Fitting a minibinder to protein-glutamate O-methyltransferase

The surface that this binder covers on protein-glutamate O-methyltransferase, from Enterobacteriaceae, spans a helix, neighboring strands and the loops around them. It mixes aromatic and aliphatic side chains with charged ones. The binder is a helical protein of 63 residues. Every structure and outcome described here is computed, and none is measured.

Target sequence: MTSSLPSGQTSLMLQMTQRLALSDAHFRRICQLIYQRAGIVLADHKRDMVYNRLVRRLRTLGLDDFGRYLSMLEANQTSAEWQAFINALTTNLTAFFREAHHFPILAEHARRRHGEYRVWSAAASTGEEPYSIAITLADALGMAPGRWRVFASDIDTEVLEKARSGIYRLSELKTLSPHQLQRYFMRGTGPHDGLVRVRQELANYVEFSSLNLLEKTVQHPWTL

Starting binder sequence: MSEEERFIQFFAARFLAALRRVAPEQRPALLAAAEENYDRFRGQGLSREQLRRVYREALRRLA

In silico complex, binder last:
């Protein structure tokens, strides 16, 4: 085969694409690493997702080879890139009042209990569920200090940062009543038009913590 | 469906989401952490028997 390569730009793109291909061996290493580090199982059919998520990491780091990226991670167990690796590979789909019919049930149960009502949201994601629980409890029990508390955890620390900010697009809050929106959120203005933020008095009832189920249980997010 | 059963379904649905995010080998640890939380907050949520029903229902739906 002696045919000329396509134009230089096209040939370079083909070469870069071939270099960035995710081999079976690299995919297996990724599955092992994410399992060992975070306890997450990646199914084989998620290969394209894994490629798309991690190629962005490679480009951010100026790497063009998955083997080099994975070797870098394995060589430095304290690298900040480990958290970026975990964050890139976790999928976080959520909505305010997902499965809404369940929340009246929570409210009724909470009204019949005495003492501080505590709820654990074990898959907090970007915070929609913990805040949905908090709104439900605030409506049902009021906001007296010590009446209720939400503990929210997730293994993905990037989504927890977003959850702690309490900032959402107004379009994501369509399931809330206008009264709930006014009571529990502040609307952005000017350059922040279209955004809302959870009011601090509600946010104070929600504690967000990272969850590591493998060897780091010394700081449990649900212990007080 | 009884009110208690609806309550069990609420927690089972939330707990199922957490189970799906962890490896099968780590699920016993998540269940243990959940039981520890429920013992700490038992007066706030579920009885011990209700907690075990939540786990059984979540595991059934996971399969």
């Amino acid at each position: 085969m002696t045919s000329s390569l396509p134009s230089g730009q096209t040939s370079l793109m083909l070469q870069m694409t071939q270099r960035l291909a995710l081999s079976d061996a690299h995919f297996r290493r990724i599955c092992q690493l994410i399992y060992q580090r975070a306890g997450i199982v990646l199914a084989d059919h998620k290969r394209d997702m894994v490629y798309n998520r991690l190629v962005r990491r490679l480009r951010t780091l100026g790497l063009d080879d998955f083997g080099r990226y994975l070797s870098m991670l394995e060589a430095n167990q304290t690298s900040a890139e480990w958290q970026a690796f975990i964050n890139a590979l976790t999928t976080n789909l959520t909505a305010f009042f997902r499965e809404a019919h369940h929340f009246p049930i929570l409210a009724e149960h909470a009204r019949r209990r005495h003492g501080e009502y505590r709820v654990w949201s074990a898959a907090a994601s970007t915070g929609e569920e913990p805040y949905s629980i908090a709104i439900t409890l605030a409506d049902a029990l009021g906001m007296a200090p010590g009446r209720w508390r939400v503990f929210a955890s997730d293994i993905d620390t990037e989504v927890l940062e977003k959850a702690r900010s309490g900032i959402y697009r107004l379009s994501e809050l369509k399931t809330l009543s206008p009264h709930q929106l006014q009571r529990y959120f502040m609307r952005g203005t000017g350059p922040h038009d279209g955004l809302v933020r959870v009011r601090q008095e509600l946010a104070n009832y929600v504690e967000f913590s990272s969850l590591n189920l493998l060897e780091k249980t010394v700081q449990h997010p649900w212990t007080l | 469906m009884s009110e208690e059963e609806r309550f069990i379904q609420f927690f089972a649905a939330r707990f199922l989401a957490a189970l799906r995010r962890v490896a099968p080998e780590q699920r016993p640890a998540l269940l243990a952490a959940a039981e520890e939380n429920y013992d700490r907050f038992r007066g706030q949520g579920l009885s011990r028997e209700q907690l075990r029903r939540v786990y059984r229902e979540a595991l059934r739906r996971l399969a």

At the outset, the binder's first helix lies along target His102, Phe103, Ile105, Leu106 and His109, while its second crosses target Trp120 and Phe151 on the strands. Each design makes substitutions in the best binder so far, called the parent sequence, and is compared with it.

The first design, p.Gln44Ala, is predicted to leave binding about the same. In a binder loop, Gln44 hydrogen-bonds to the backbone of target Glu116 and Tyr117 and rests against both and Arg118. Alanine keeps only the Tyr117 contact, so those hydrogen bonds appear dispensable. The parent sequence stands.

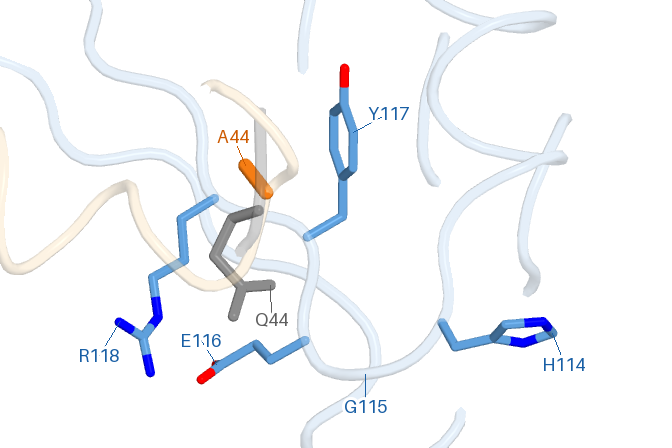
The site of p.Gln44Ala near target Glu116, Tyr117 and Arg118, with the old side chain gray, the new one orange and target residues blue. Only one of the repeated predictions is pictured each time, with dashes for its possible hydrogen bonds; only those that persist from model to model count as bonds in the text.

The substitution p.Phe7Ile, in the first helix, is predicted to strengthen binding greatly. Phenylalanine and isoleucine both pack against target Ile105 and His109, so the contacts alone do not explain the gain. A compact, branched side chain may fit against the target helix more easily than a broad ring. This design becomes the parent sequence.

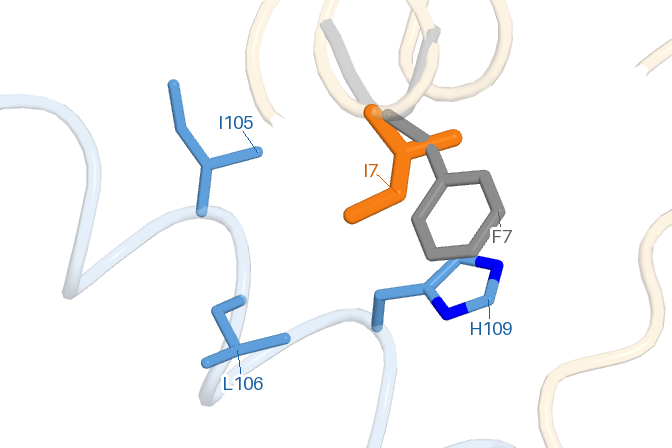
The p.Phe7Ile site by target Ile105, Leu106 and His109, with the old binder overlaid on the new pose.

The pair p.Ile7Val/p.Arg14Ser is computed to be unfavorable and is dropped. Valine, a carbon shorter, retains target His109 but loses Ile105. Arg14, also in the first helix, forms salt bridges with target Glu99 and Glu129, hydrogen-bonds to His102 and the Arg98 backbone, and lies against Phe103. Short, uncharged serine manages only a hydrogen bond to Glu129. Either loss could account for the result.

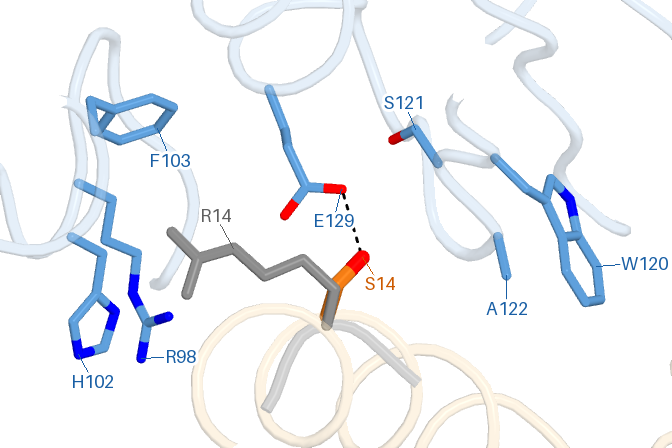
A view of p.Arg14Ser among target Arg98, His102, Phe103 and Glu129.

With p.Tyr38Leu, predicted binding hardly changes. Neither side chain at this position in the second helix makes a lasting contact with the target, and Tyr38 stays for the next design.

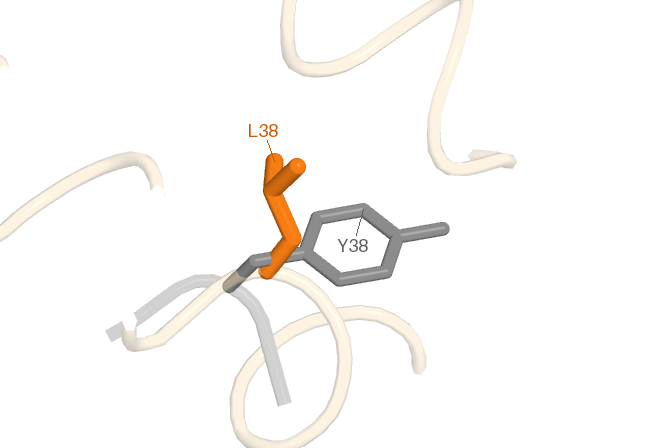
The p.Tyr38Leu site, with no target residue near enough to draw.

The design p.Arg20Ile is computed to be neutral. Arg20, in the first helix, leans on target Ile40, whereas isoleucine only grazes target Ala38 in a shifted pose. The original contact seems to matter little, and the parent sequence is retained.

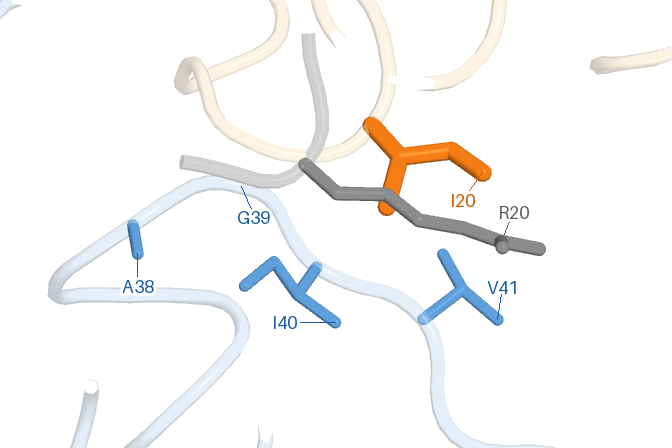
A view of p.Arg20Ile beside target Ala38, Gly39, Ile40 and Val41.

Together, p.Arg42Ala/p.Gln44Ala are predicted to strengthen binding. In the loop after the second helix, Arg42 has no stable partner, but Ala42 hydrogen-bonds through its backbone to target Arg118. Gln44, which in this parent packs against target Arg118 and Val119 and makes a backbone hydrogen bond to His109, gives way to an alanine resting on Gly115. Binder Arg40 also gains a salt bridge to target Glu207.

Smaller side chains may let the loop settle against the target. Although p.Gln44Ala was neutral in an earlier parent, p.Arg42Ala is never tried alone, so the credit belongs to the pair. Both are carried forward.

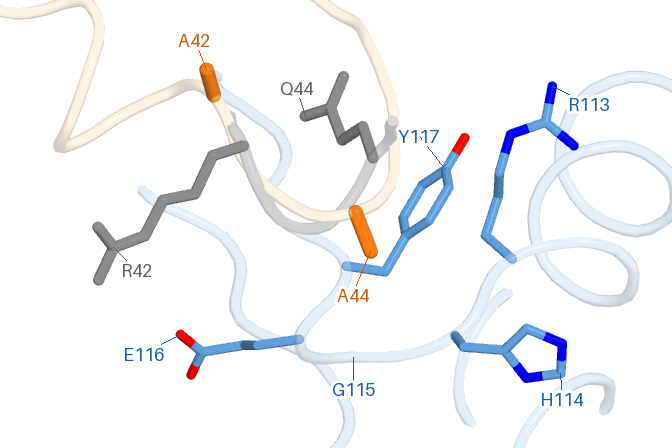
A view of p.Arg42Ala/p.Gln44Ala near target Gly115, Glu116 and Tyr117, with the old binder overlaid on the new pose.

The design p.Asn37Leu/p.Phe41Met, in the second helix, is predicted to weaken binding. Asn37 only brushes target residues 221 to 224, while leucine packs against target Trp120. Phe41, however, sits against target Trp120, Phe151 and Trp222, and methionine merely skims Arg118 and Val119. Withdrawal from the aromatic patch may outweigh the leucine's new contact, though the effects cannot be separated. Neither substitution is kept.

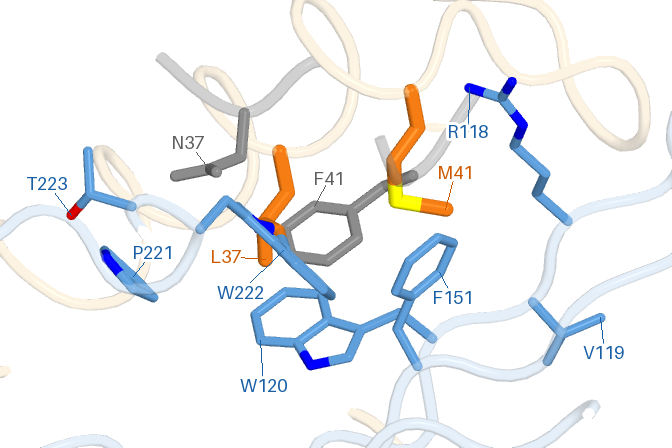
The sites of p.Asn37Leu/p.Phe41Met near target Trp120, Phe151 and Trp222.

For p.Glu36Ile/p.Arg40Trp, in the same helix, the computed effect is unfavorable. Glu36 lightly touches target Thr217 and Thr223, and isoleucine finds no steady partner. Arg40 packs against target Phe151 and Trp222 and pairs with Glu207. Tryptophan lies against Arg118 and Phe151 but cannot form a salt bridge.

The pose shifts, and binder Phe11, Phe15 and Ala29 lose target Val119, Trp120 and Leu213, respectively. Binder Ala44 gains contacts with target His109 and Tyr117, apparently too little compensation. The parent sequence is unchanged.

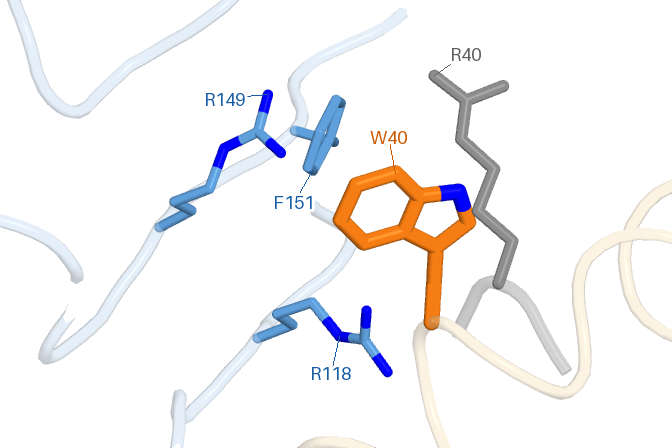
A view of p.Arg40Trp by target Arg118, Arg149 and Phe151, with the old binder overlaid on the new pose.

Made in the present parent sequence, p.Tyr38Leu is computed to be favorable. Position 38 still has no lasting target contact, but the pose shifts: binder Glu3 now packs against target His109, and binder Glu36 forms a salt bridge with target Lys216. The effect is presumably indirect, perhaps through the packing of the binder's own helices. Leu38 is adopted, and its earlier neutral result suggests that a substitution's value can depend on the surrounding sequence.

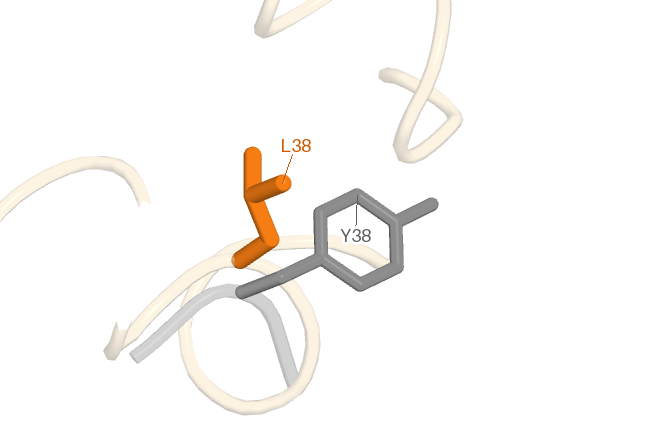
The p.Tyr38Leu site in this parent sequence, with no target residue close enough to show.

The substitution p.Arg6Phe is predicted to weaken binding sharply. Arg6, in the first helix, only grazes target Ile105 and Glu108, whereas phenylalanine packs against His102 and Ile105. Elsewhere, binder Arg14 loses target Phe103 and binder Ala29 loses target Leu213. Extra local packing may thus cost the fit farther along, and arginine's charge may suit the nearby glutamate. Arg6 stays.

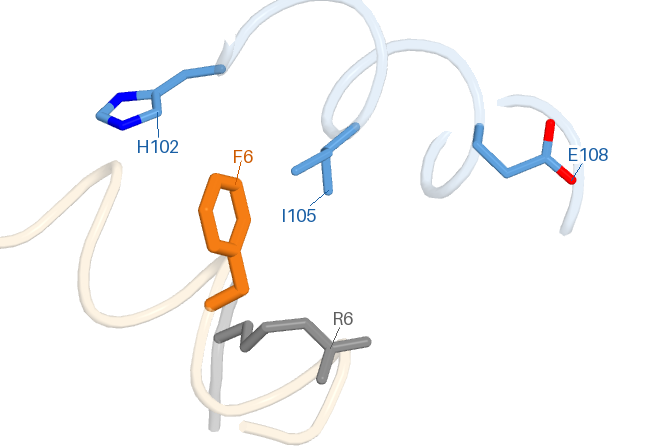
A view of p.Arg6Phe beside target His102, Ile105 and Glu108.

A large loss of binding is predicted for p.Phe10Lys. One helical turn farther on, Phe10 nestles against target His102, Phe103 and Leu106. Lysine touches and hydrogen-bonds to His102 alone, and its charge probably suits this largely nonpolar site poorly. Binder Ile7 also loses target Ile105, and binder Arg14 loses its bonds to target Arg98 and Glu99. Despite a new contact between binder Leu30 and target Leu211, the design is set aside.

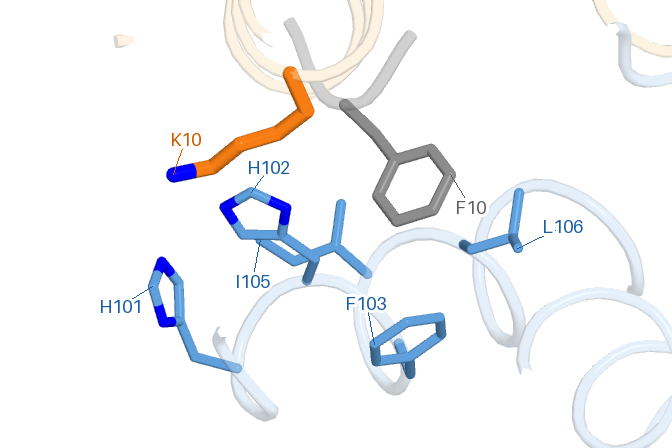
A view of p.Phe10Lys among target His102, Phe103 and Leu106.

The design p.Arg20Gln makes no appreciable difference to predicted binding. Arg20 has no steady contact in this parent, and glutamine only skims target Gly39, Ile40 and Val41. Binder Tyr55, in the third helix, loses target Trp120 without evident cost. Position 20 again looks tolerant, and the parent sequence remains.

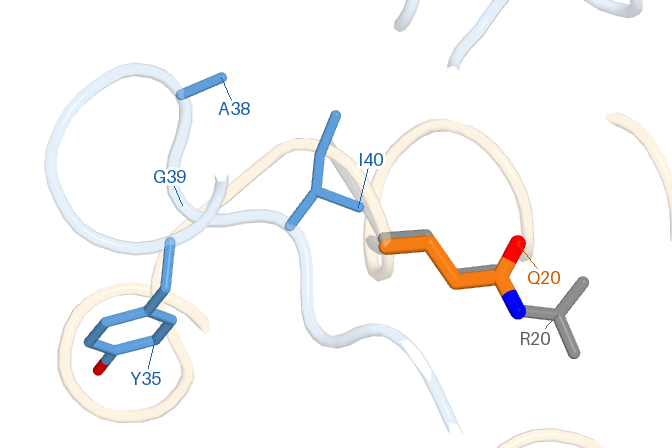
The p.Arg20Gln site near target Tyr35, Ala38, Gly39 and Ile40.

For p.Arg27Lys, the computed outcome is essentially unchanged. The substitution preserves a positive charge in the second helix, where arginine has no persistent partner and lysine just brushes target Ala38. It is not carried forward.

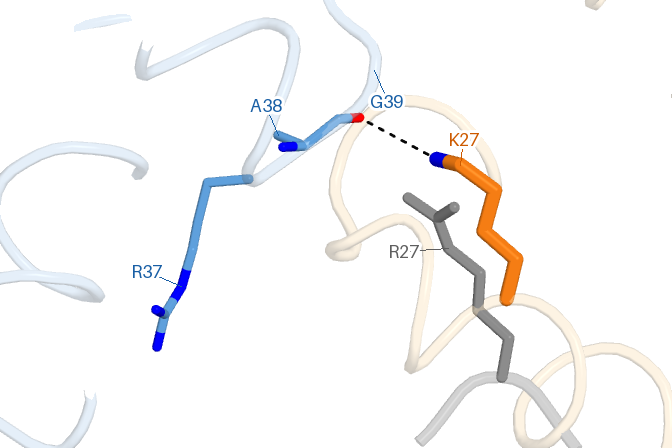
The p.Arg27Lys site near target Arg37, Ala38 and Gly39.

The combination p.Arg6Phe/p.Ala29Trp is computed to be strongly unfavorable and is discarded. Phe6 again packs against target His102 and Ile105. In the second helix, Ala29 fits against target Leu213, while the much larger tryptophan lies against Glu215 instead. The pose shifts, parting binder Arg14 from target Arg98 and Phe103, and binder Glu36 from target Lys216. Since p.Arg6Phe alone is already very costly, the tryptophan's share is unknown.

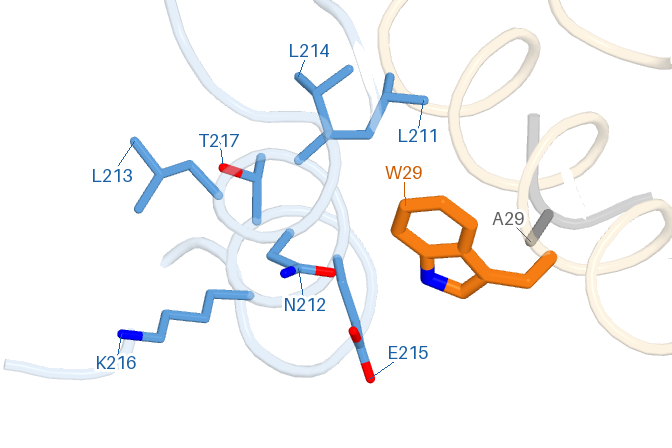
A view of p.Ala29Trp beside target Leu213, Glu215 and Lys216.

With p.Ile7Met, binding is predicted to weaken greatly. Both side chains reach target Ile105, Leu106 and His109, but the pose moves. Binder Phe11 loses target Leu106, and binder Arg14 loses target Phe103 while gaining a hydrogen bond to His102. As the comparison with phenylalanine also suggests, shape seems to matter here beyond hydrophobicity, and long, flexible methionine may seat the helix differently. Ile7 is retained.

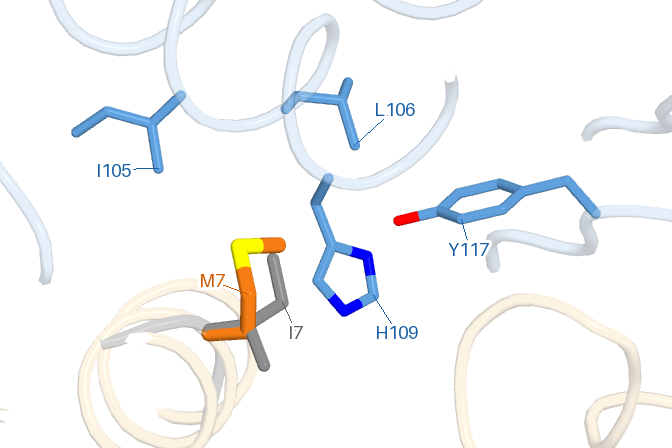
The p.Ile7Met site by target Ile105, Leu106 and His109, with the old binder overlaid on the new pose.

The substitution p.Phe41Val leaves predicted binding roughly level. Phenylalanine packs against target Trp120 and Phe151, and valine against Val119 and Trp120, while binder Asp39 loses a backbone hydrogen bond to target Arg118. A ring therefore seems unnecessary here. Holding on to Trp120, which methionine did not do, may be enough. The parent sequence keeps Phe41.

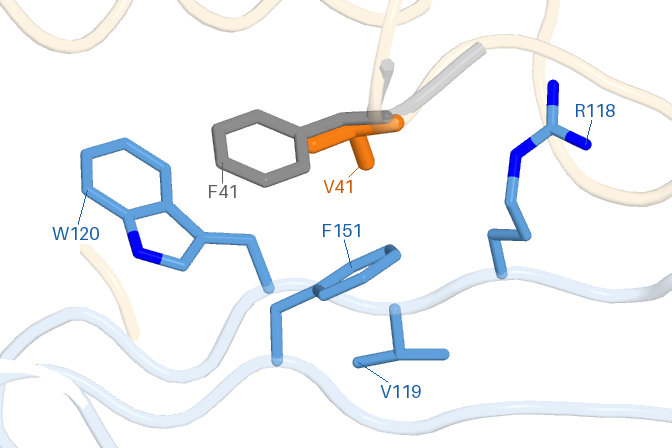
A view of p.Phe41Val among target Val119, Trp120 and Phe151.

The design p.Arg6Leu/p.Ala18Glu is computed to be highly unfavorable and is not kept. Leu6 only grazes target Ile105 and gives up arginine's light touch on Glu108. In the same helix, Ala18 fits against target Ala122 and Ala123, whereas glutamate keeps only Ala122 and brings charge to a small nonpolar site. Binder Glu35 gains target Trp222, but binder Arg14 loses target Arg98 and Phe103, and binder Ala29 loses target Leu213. Similar losses accompany p.Arg6Phe, so the glutamate cannot be singled out.

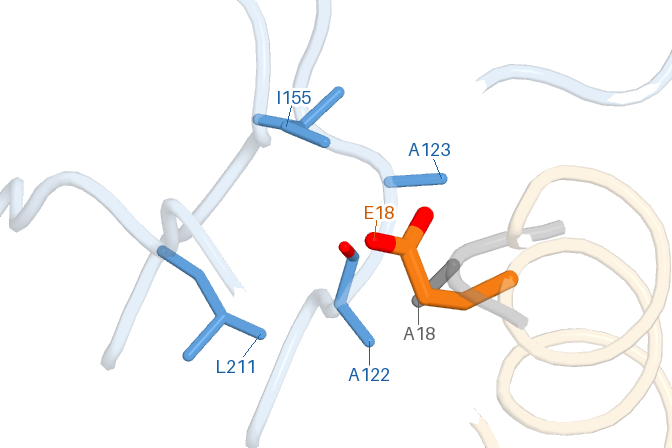
A view of p.Ala18Glu near target Ala122, Ala123, Ile155 and Leu211.

The best design overall carries p.Phe7Ile/p.Tyr38Leu/p.Arg42Ala/p.Gln44Ala. It is predicted to bind far more strongly than the starting binder, and its interface is modelled with confidence.

Final binder sequence: MSEEERIIQFFAARFLAALRRVAPEQRPALLAAAEENLDRFAGAGLSREQLRRVYREALRRLA

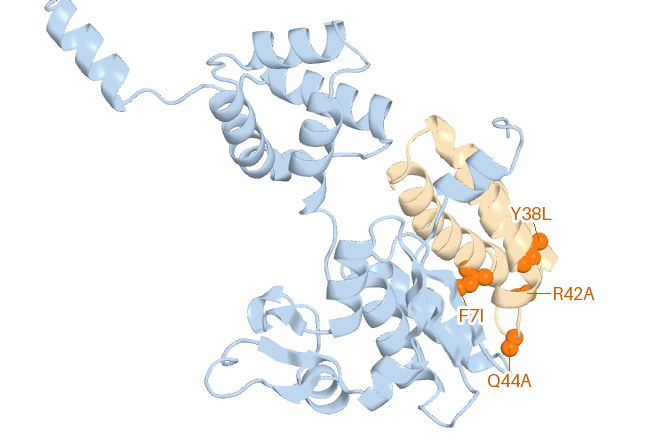
The whole final complex, with the target pale blue, the binder pale orange and side chains that differ from the start as orange spheres.

Against the target helix, the predictions favor compact, branched isoleucine at binder position 7 and phenylalanine at 10, together covering target His102, Phe103, Ile105, Leu106 and His109. Beside them, the preferred model has a long, positive arginine at 14 reaching target Glu99 and Glu129. Binder Phe15, Leu30 and a hydrophobic residue at 41 cover target Trp120, and small alanines at 18 and 29 meet target Ala122 and Leu213. Binder Glu3, Arg21, Glu36 and Arg40 complement the charges of target Arg112, Asp154, Lys216 and Glu207, respectively, although these pairings are not tested individually.

The predictions also favor alanines at binder positions 42 and 44 together, and leucine at 38 in that background, while positions 20 and 27 tolerate the changes tried. They argue against phenylalanine in place of Arg6, phenylalanine or methionine at 7, and lysine at 10. Less certainly, because the evidence comes from paired substitutions, they discourage shortening Arg14, charging position 18 or placing tryptophan at 40.